# Substitutions in a minibinder against a DUF2935 protein

The target was the DUF2935 domain-containing protein of *Bacillus taeanensis*, modelled with this sequence: MWMEEISKRVSAWEEHAFWLEILENHAHYIHAHLSSSETKWIQTAKQYIEAFSRMRRQLQMVNSSLPFKSKKMISFAQESYPVVFGYYRFEGHLQHLIIQNLVSLNLSPTYLNGTLSENAEYLRILSFAMYGKAPPEL

The starting design was a helical minibinder of 78 residues: MTLAEQSDKVFKESFDAIDMMKAALESGDKEEMKEALEEGYEVAAELIEQAKKDGVNADMLMNELKVLEFFIRKVENS

The predicted pose of the binder on its target:
């Protein structure tokens, strides 16, 4: 009764921390699986790795208890959205190129369907968070 | 089995679990949502263990277990 541990809801900080790690990992796997001849795409993947790493370091300086409606969390979401959207488009473009045999990337379109879906989930969360709102409950 | 083939199986199980959870969400049944995600987690974890035994680097695949765990937590706390 009194000894029950209270279940903890996922916070704004935790949403960002989780999804930024996932997206950085997606960018790392793209970078690792591009043929060395794909120098332009390797550099683009590196730029996204660095962008997500910087965003994660910025998040570490934010109080993890702040609510979605706080100015700091709103600003973070607003600054994150264009980077995440650009990355979503980058992965979609790479998938298109794989299907057309126009890029040497050793990842399947099935893998990219999945990572695109996960990228889109973070974009959905950001579309609420940039207005100070939690995403709708599942 | 190649890394690509093993990756496809794990991603398929992860995405199927999320789709089943979304279908259960339309019914409003949180127990059904959680069961779908937990079943997907168990199957994906078995496929990852088989990949490790075959000598394949499974780090990329572990990402999907983290995603399934995160959704399970969100369902439990919603």
């Amino acid at each position: 009764m009194w000894m029950e541990e209270i279940s903890k809801r996922v916070s704004a900080w935790e949403e960002h921390a989780f999804w930024l790690e996932i997206l950085e990992n997606h960018a790392h796997y793209i970078h690792a699986h591009l043929s060395s001849s794909e120098t332009k795409w390797i550099q683009t993947a590196k730029q996204y790795i660095e962008a997500f790493s910087r965003m994660r370091r910025q998040l570490q300086m934010v109080n993890s208890s702040l609510p979605f409606k706080s100015k700091k969390m709103i600003s973070f979401a607003q600054e994150s959205y264009p980077v995440v959207f650009g990355y979503y488009r980058f992965e979609g473009h790479l998938q298109h190129l794989i299907i057309q045999n126009l890029v040497s990337l050793n990842l399947s379109p099935t893998y990219l369907n999945g990572t695109l879906s996960e990228n889109a989930e973070y974009l959905r969360i950001l579309s609420f968070a940039m207005y100070g709102k939690a995403p709708p409950e599942l | 089995m190649t890394l690509a083939e093993q990756s496809d199986k794990v991603f398929k199980e992860s995405f199927d679990a999320i789709d089943m959870m979304k279908a259960a969400l339309e019914s409003g049944d949180k127990e059904e949502m959680k069961e779908a995600l937990e079943e997907g987690y168990e199957v994906a974890a078995e496929l990852i263990e088989q990949a490790k035994k075959d000598g394949v680097n499974a780090d990329m695949l572990m990402n999907e277990l983290k995603v399934l765990e995160f959704f399970i937590r969100k369902v439990e706390n919603s």

The site on the target combined nonpolar and aromatic side chains (Val10, Phe18, Trp19, Ile22, Tyr29, Tyr111 and Leu138) with several glutamates (Glu14, Glu15, Glu21, Glu118 and Glu121). The binder's third helix ran along the target from Tyr29 to Lys8, while its first helix reached from target Ser108 to Leu138. All structures were computed, and each effect was judged by comparing predicted interfaces rather than by measurement.

## 1. Met20→Lys and Asn63→Leu

Together, Met20→Lys and Asn63→Leu were predicted to improve binding over the starting design. In the third helix, Leu63 gave up the asparagine's hydrogen bond to target Asn25 but still lay against Asn25 and Ile22, a surface that may suit a nonpolar side chain. Position 20, in the first helix, made no lasting contact either way. Elsewhere, binder Phe11 reached target Tyr29, Phe15 reached target Tyr111, and Lys22 formed a hydrogen bond to target Ser117, while Asp8 lost its bond to target Ser108. Neither substitution could be credited alone, and this variant became the current lead.

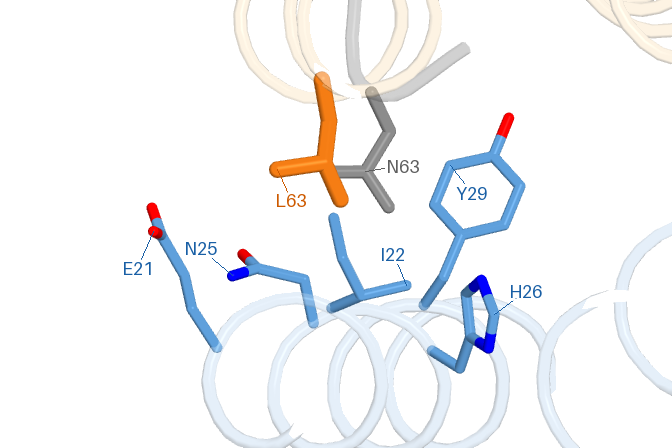
Asn63→Leu, with the old side chain in gray, the new one in orange, and target residues including Ile22, Asn25 and Tyr29 in blue. Dashes in these pictures mark polar contacts in a single prediction; only those that persist from model to model count as bonds in the text.

## 2. Phe70→His

Computed binding went down with Phe70→His. This third-helix phenylalanine had rested against target Val10, Glu15, Phe18 and Trp19. Histidine kept the nonpolar neighbours and hydrogen-bonded to Glu15, while binder Lys22 lost its bond to target Ser117. In this background, the new polar contact apparently did not repay the loss of a more hydrophobic ring. The lead was kept.

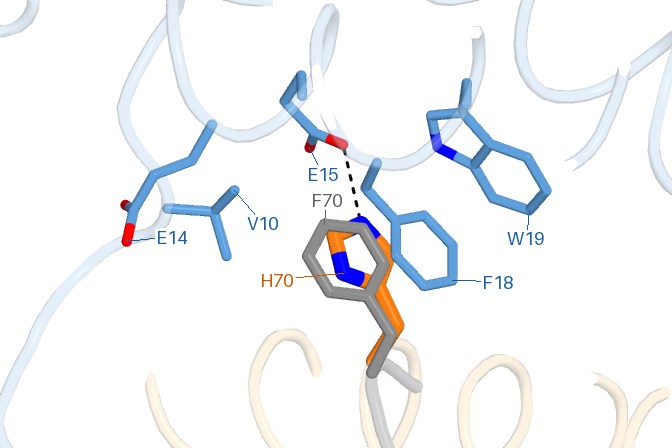
Phe70→His among target Val10, Glu15, Phe18 and Trp19.

## 3. Phe11→Ala and Ile18→Glu

Phe11→Ala with Ile18→Glu was predicted to impair binding severely, and no reliable complex emerged. In the lead's first helix, Phe11 lay against target Tyr29 and Tyr111, and Ile18 grazed target Glu118. Removing an aromatic ring or placing one acid beside another could each have been responsible.

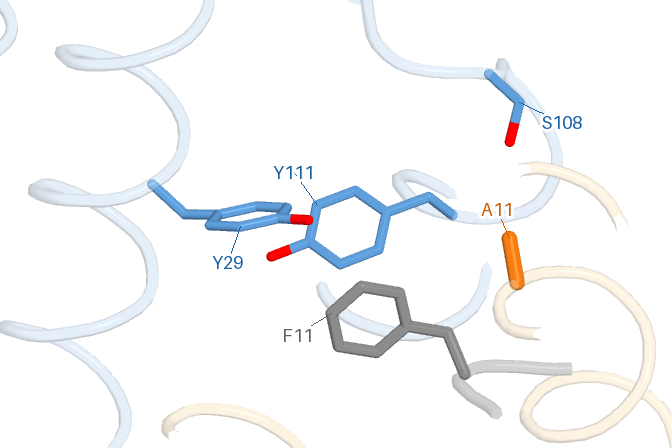
Phe11→Ala, overlaid on the lead's pose, near target Tyr29, Ser108 and Tyr111.

## 4. Lys66→Trp and Lys74→Met

With Lys66→Trp and Lys74→Met, computed binding fell sharply and the binder's placement became uncertain. Both third-helix lysines had formed salt bridges, Lys66 with target Glu21 and Lys74 with target Glu15 and Glu121. Neutral replacements cannot supply that charge pairing, which probably mattered on so acidic a surface.

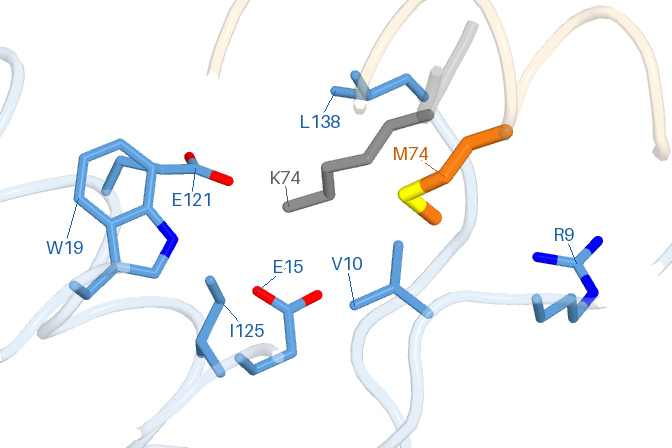
Lys74→Met, overlaid on the lead's pose, near target Val10, Glu15 and Glu121.

## 5. Leu25→Ile

Leu25→Ile was predicted to impair binding. The first-helix leucine had sat against target Leu138, which isoleucine only brushed. Branching closer to the backbone seems to have cost useful reach, and a restored hydrogen bond from binder Asp8 to target Ser108 did not compensate.

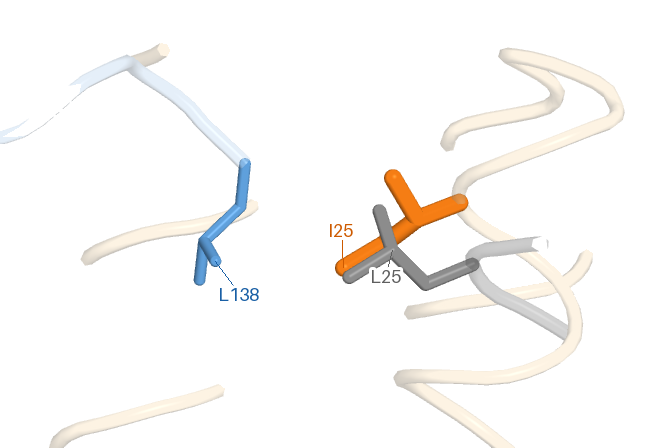
Leu25→Ile beside target Leu138.

## 6. Phe15→Leu, Phe70→Leu and Arg73→Val

Combining Phe15→Leu, Phe70→Leu and Arg73→Val sent computed binding far down and left no trustworthy pose. In the lead, Phe15 covered target Tyr111 and Gly114, Phe70 met the patch around target Phe18 and Trp19, and Arg73 touched target Val10 and paired with Glu14. Two rings and a positive charge vanished at once, so their contributions could not be separated.

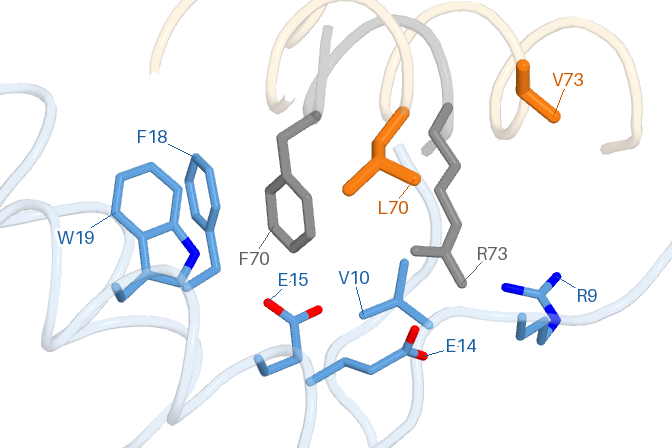
Phe70→Leu and Arg73→Val, overlaid on the lead's pose, near target Val10, Glu14, Phe18 and Trp19.

## 7. Asp8→Tyr

On its own, Asp8→Tyr was predicted to impair binding greatly. The aspartate, early in the first helix, had lightly touched target Ser108 and Tyr111. Tyrosine leaned on target Thr110 instead, and binder Lys22 lost its hydrogen bond to target Ser117. This hydroxyl-rich edge may suit a small hydrogen-bond acceptor better than a bulky ring.

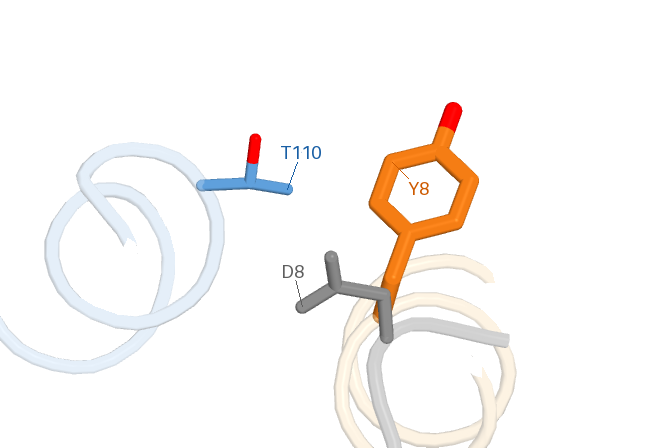
Asp8→Tyr beside target Thr110, with the lead overlaid on the variant's pose.

## 8. Phe11→Ile, Ile18→Val and Glu64→Leu

A large drop in computed binding followed Phe11→Ile, Ile18→Val and Glu64→Leu. Ile11 retained target Tyr111 but no longer reached Tyr29, and neither Val18 nor Leu64 made a persistent contact. Binder Glu64 had been close to target Glu118, but any relief from repulsion was evidently outweighed, perhaps by the lost ring at position 11.

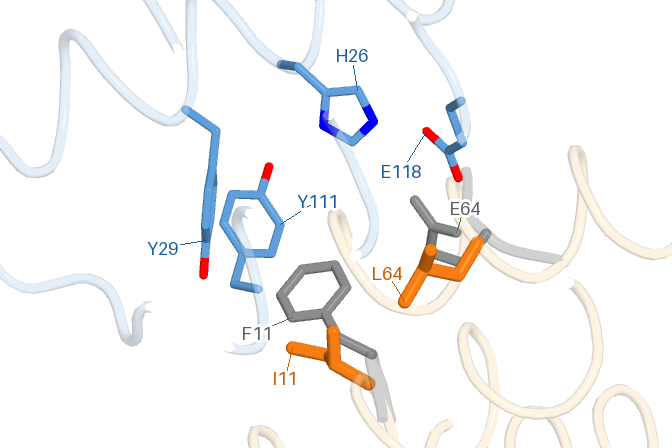
Phe11→Ile and Glu64→Leu with target His26, Tyr29, Tyr111 and Glu118.

## 9. Asp8→Gly and Leu63→Phe

Asp8→Gly and Leu63→Phe were predicted to impair binding strongly. Gly8 scarcely met target Thr110, while Phe63 added target Glu21 to its contacts with Ile22 and Asn25. The binder shifted, separating its Phe11 from target Tyr29 and its Phe15 from target Tyr111 and Gly114. The larger ring may have acted as a wedge, or glycine may have loosened the first helix.

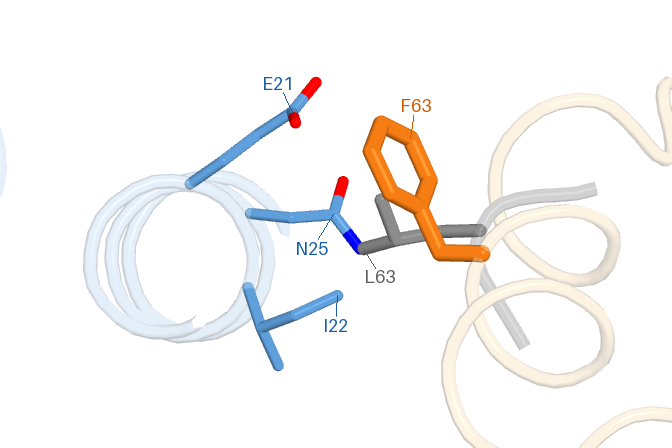
Leu63→Phe against target Glu21, Ile22 and Asn25.

## 10. Phe15→Glu and Phe71→Leu

Computed binding went down steeply with Phe15→Glu and Phe71→Leu, and the binder could not be placed with confidence. A glutamate where Phe15 had covered target Tyr111 and Gly114 would probably be costly to bury. Leucine might also fill less of the space that Phe71, in the third helix, had occupied against target Trp19 and Glu121.

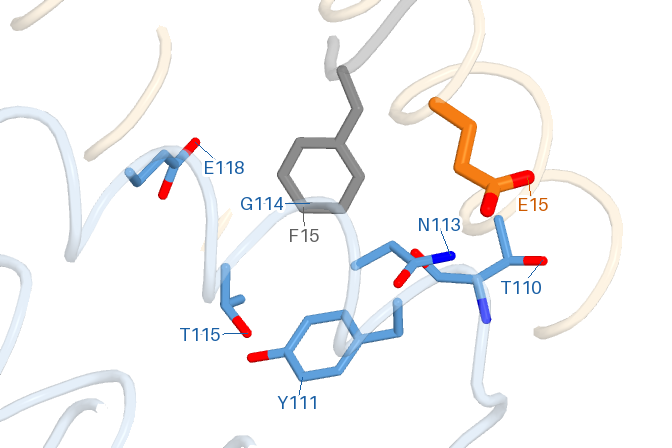
Phe15→Glu, overlaid on the lead's pose, near target Tyr111, Gly114 and Glu118.

## 11. Glu64→Asp and Lys66→Gln

The pair Glu64→Asp and Lys66→Gln was predicted to impair binding severely. Aspartate preserved the negative charge that had lain near target Glu118, whereas glutamine removed the positive partner of target Glu21. Loss of that salt bridge was a plausible cause, although the modelled pose was too uncertain to confirm it.

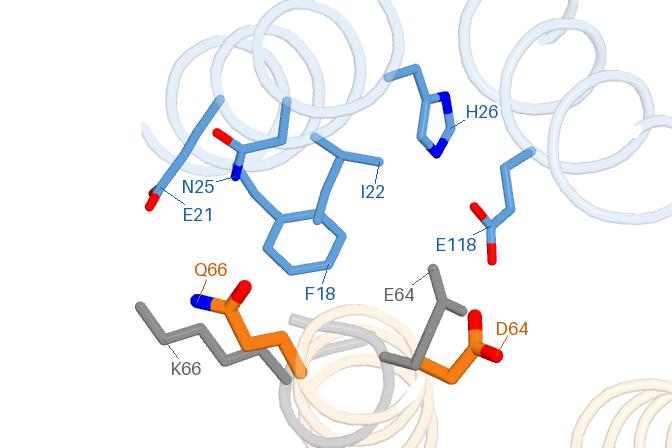
Glu64→Asp and Lys66→Gln with target Phe18, Glu21, Ile22 and Glu118.

## 12. Lys22→Arg and Phe70→Leu

Lys22→Arg with Phe70→Leu greatly lowered computed binding and yielded no dependable arrangement. Binder Lys22 had hydrogen-bonded to target Ser117, as arginine could in principle do. Leucine, however, offers no flat ring to target Phe18 and Trp19. Its presence in variant 6 as well cast suspicion on Leu70, though neither variant isolated it.

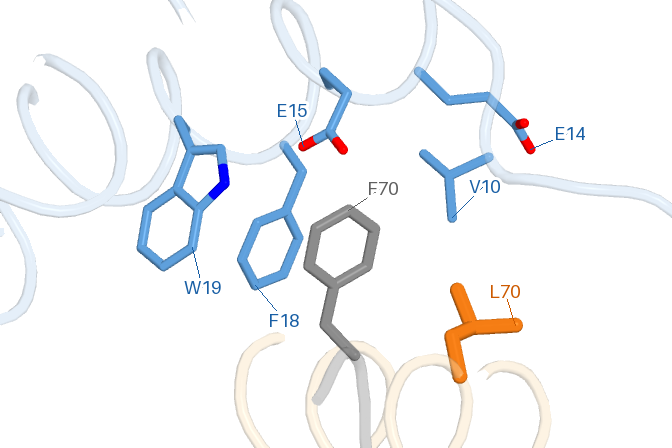
Phe70→Leu, overlaid on the lead's pose, near target Val10, Phe18 and Trp19.

## 13. Phe70→Tyr and Phe71→Ile

Phe70→Tyr and Phe71→Ile were predicted to impair binding. Tyr70 stayed against target Val10, Phe18 and Trp19 and hydrogen-bonded to Glu15, but Ile71 left target Trp19 and Glu121 for Leu138. Binder Phe11 and Phe15 also lost target Tyr29 and Tyr111, respectively. The contacts changed more at position 71, suggesting that its ring helped seat the binder.

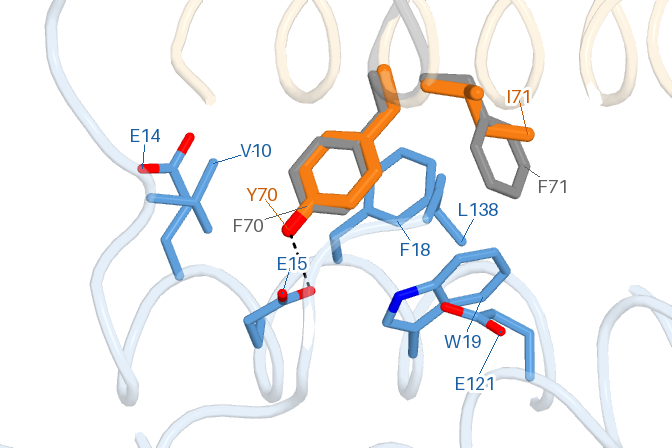
Phe70→Tyr and Phe71→Ile with target Glu15, Phe18, Trp19, Glu121 and Leu138.

## 14. Asp8→Phe, Phe11→Tyr and Lys66→His

Under Asp8→Phe, Phe11→Tyr and Lys66→His, computed binding dropped far below the lead's. Phe8 settled on target Thr110, and Tyr11 exchanged target Tyr29 for Gly114 while keeping Tyr111. His66 lost the salt bridge to target Glu21 and merely skimmed Phe18. The result echoed earlier losses with a ring at position 8 or without Lys66, but singled out no cause.

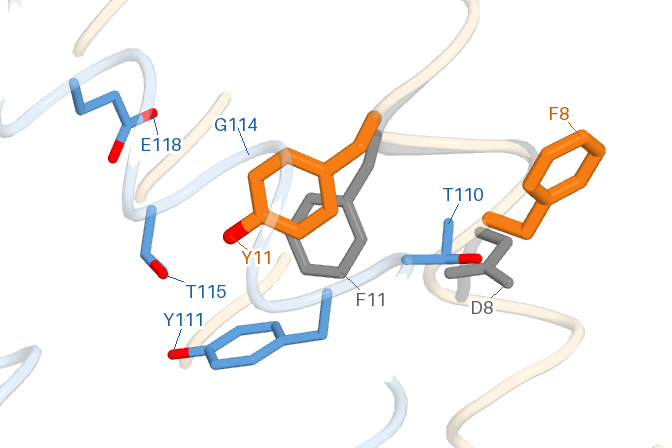
Asp8→Phe and Phe11→Tyr near target Thr110, Tyr111 and Gly114, with the lead overlaid on the variant's pose.

## 15. Glu64→Gly

Glu64→Gly was predicted to impair binding. It removed the like charge near target Glu118, but the first helix's contacts rearranged: binder Phe11 traded target Tyr29 for His26, and binder Phe15 traded target Tyr111 and Gly114 for Ser117. Glycine may have destabilised the third helix, or the glutamate may have been more useful than its charge suggested.

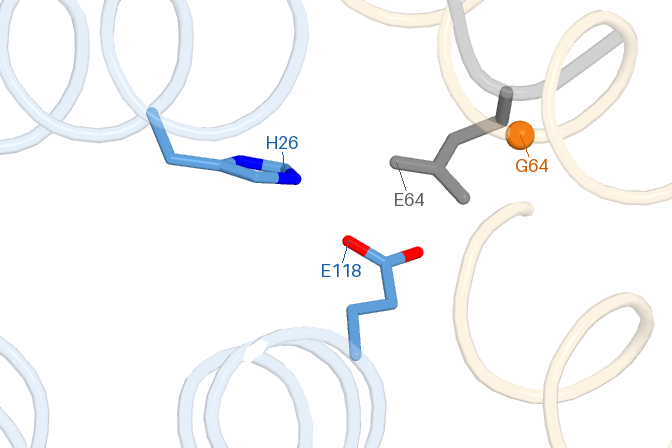
Glu64→Gly near target His26 and Glu118.

## 16. Leu25→Val, Arg73→Met and Val75→Pro

Computed binding fell heavily with Leu25→Val, Arg73→Met and Val75→Pro. The binder adopted a different pose, with Val25 on target Tyr131 instead of Leu138. Met73 kept neither the arginine's contact with target Val10 nor its salt bridge to Glu14. Pro75 lost a faint contact with target Leu138 and may have distorted the end of the third helix. Variant 1 remained the current lead.

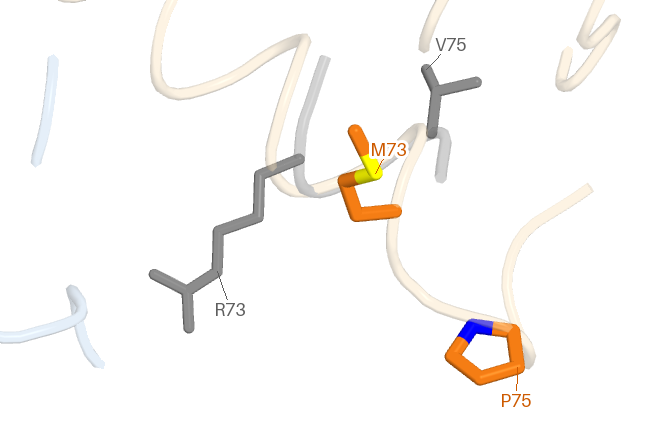
Arg73→Met and Val75→Pro, with the lead overlaid on the variant's pose and no target residue near enough to draw.

## 17. Glu13→Lys, Ile18→Val and Phe70→His

Glu13→Lys, Ile18→Val and Phe70→His were jointly predicted to improve binding, and this variant became the current lead. His70 again lay against target Val10, Phe18 and Trp19 and hydrogen-bonded to Glu15. In the first helix, position 13 had no lasting contact before or after, and Val18 withdrew from target Glu118. Binder Asp8 regained its hydrogen bond to target Ser108, and binder Met60 reached target His26.

Because His70 alone had been unfavorable, the gain depended on at least one accompanying substitution. The contacts did not clearly explain it, though reversing the charge at position 13 may have helped attract the acidic target from a distance.

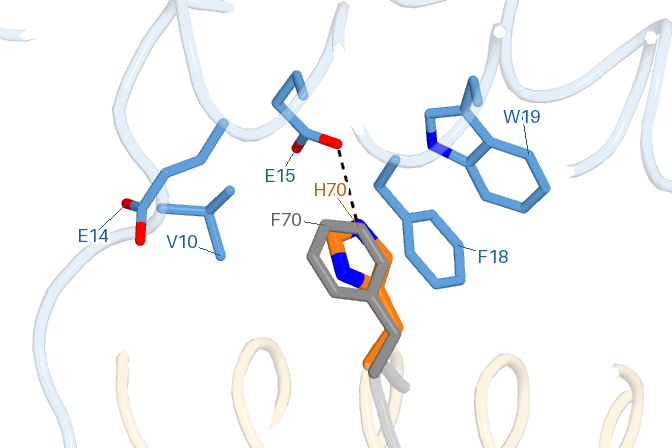
Phe70→His beside target Val10, Glu14, Glu15, Phe18 and Trp19.

## 18. Met33→Lys

Computed binding went up with Met33→Lys, which was carried into the current lead. The second-helix methionine had touched target Leu138, whereas lysine had no regular partner. Elsewhere, binder Lys22 gained a salt bridge to target Glu121, Leu25 met target Glu137, and Asp59 made a backbone hydrogen bond to target Tyr29, although binder Phe11 lost that tyrosine. The benefit was probably indirect, arising from these adjustments or from the added positive charge.

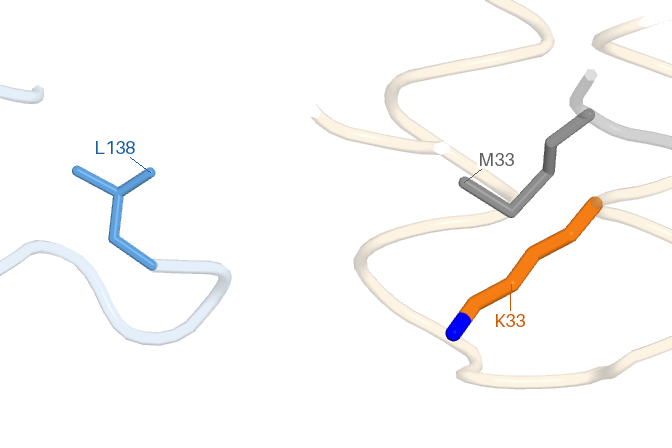
Met33→Lys near target Leu138.

## 19. Val56→Leu

Val56→Leu left computed binding essentially unchanged and was not retained. Neither side chain at this third-helix position engaged the target consistently, so the extra carbon presumably had little to act on.

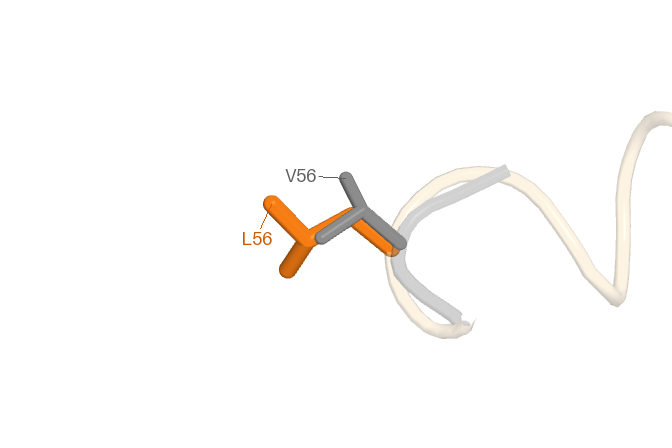
Val56→Leu, with no target residue close enough to be shown.

## The resulting design and the target's preferences

Variant 18 was the best design overall, with predicted binding far better than at the start. It carried Glu13→Lys, Ile18→Val, Met20→Lys, Met33→Lys, Asn63→Leu and Phe70→His.

Its sequence was: MTLAEQSDKVFKKSFDAVDKMKAALESGDKEEKKEALEEGYEVAAELIEQAKKDGVNADMLMLELKVLEHFIRKVENS

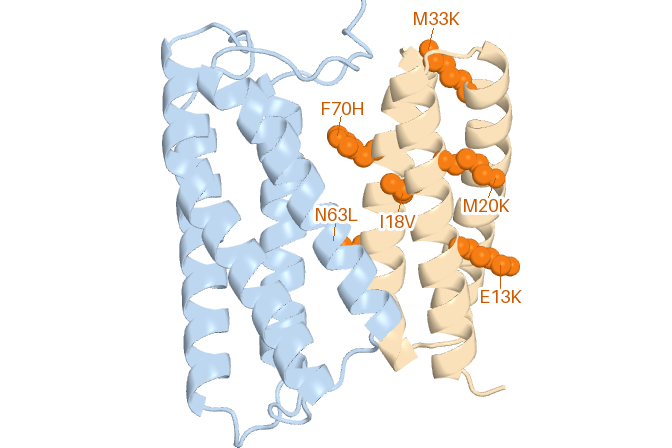
The final complex, with the target in pale blue, the binder in pale orange and the substituted side chains as orange spheres.

The predictions favored an interface carried by the binder's first and third helices. On the first, they favored phenylalanines at 11 and 15 against target Tyr111, leucine at 25, and a small polar Asp8 bonded to target Ser108 and Thr110. On the third, nonpolar Met60, Leu63 and Val67 covered the target from Tyr29 to Phe18, and Phe71 lay against target Trp19. Position 70 appeared to need a ring, either phenylalanine or, alongside Lys13 and Val18, histidine.

Around this core, the predictions favored positive charge. Binder Lys22, Lys66, Arg73 and Lys74 paired with target Glu121, Glu21, Glu14 and Glu15, respectively, and every improved variant added a lysine outside direct contact. Single substitutions argued against a bulky ring at 8, isoleucine at 25 and glycine at 64. Combined substitutions argued, with less certainty about each position, against replacing the interface rings with non-aromatic side chains or neutralising the salt-bridging residues.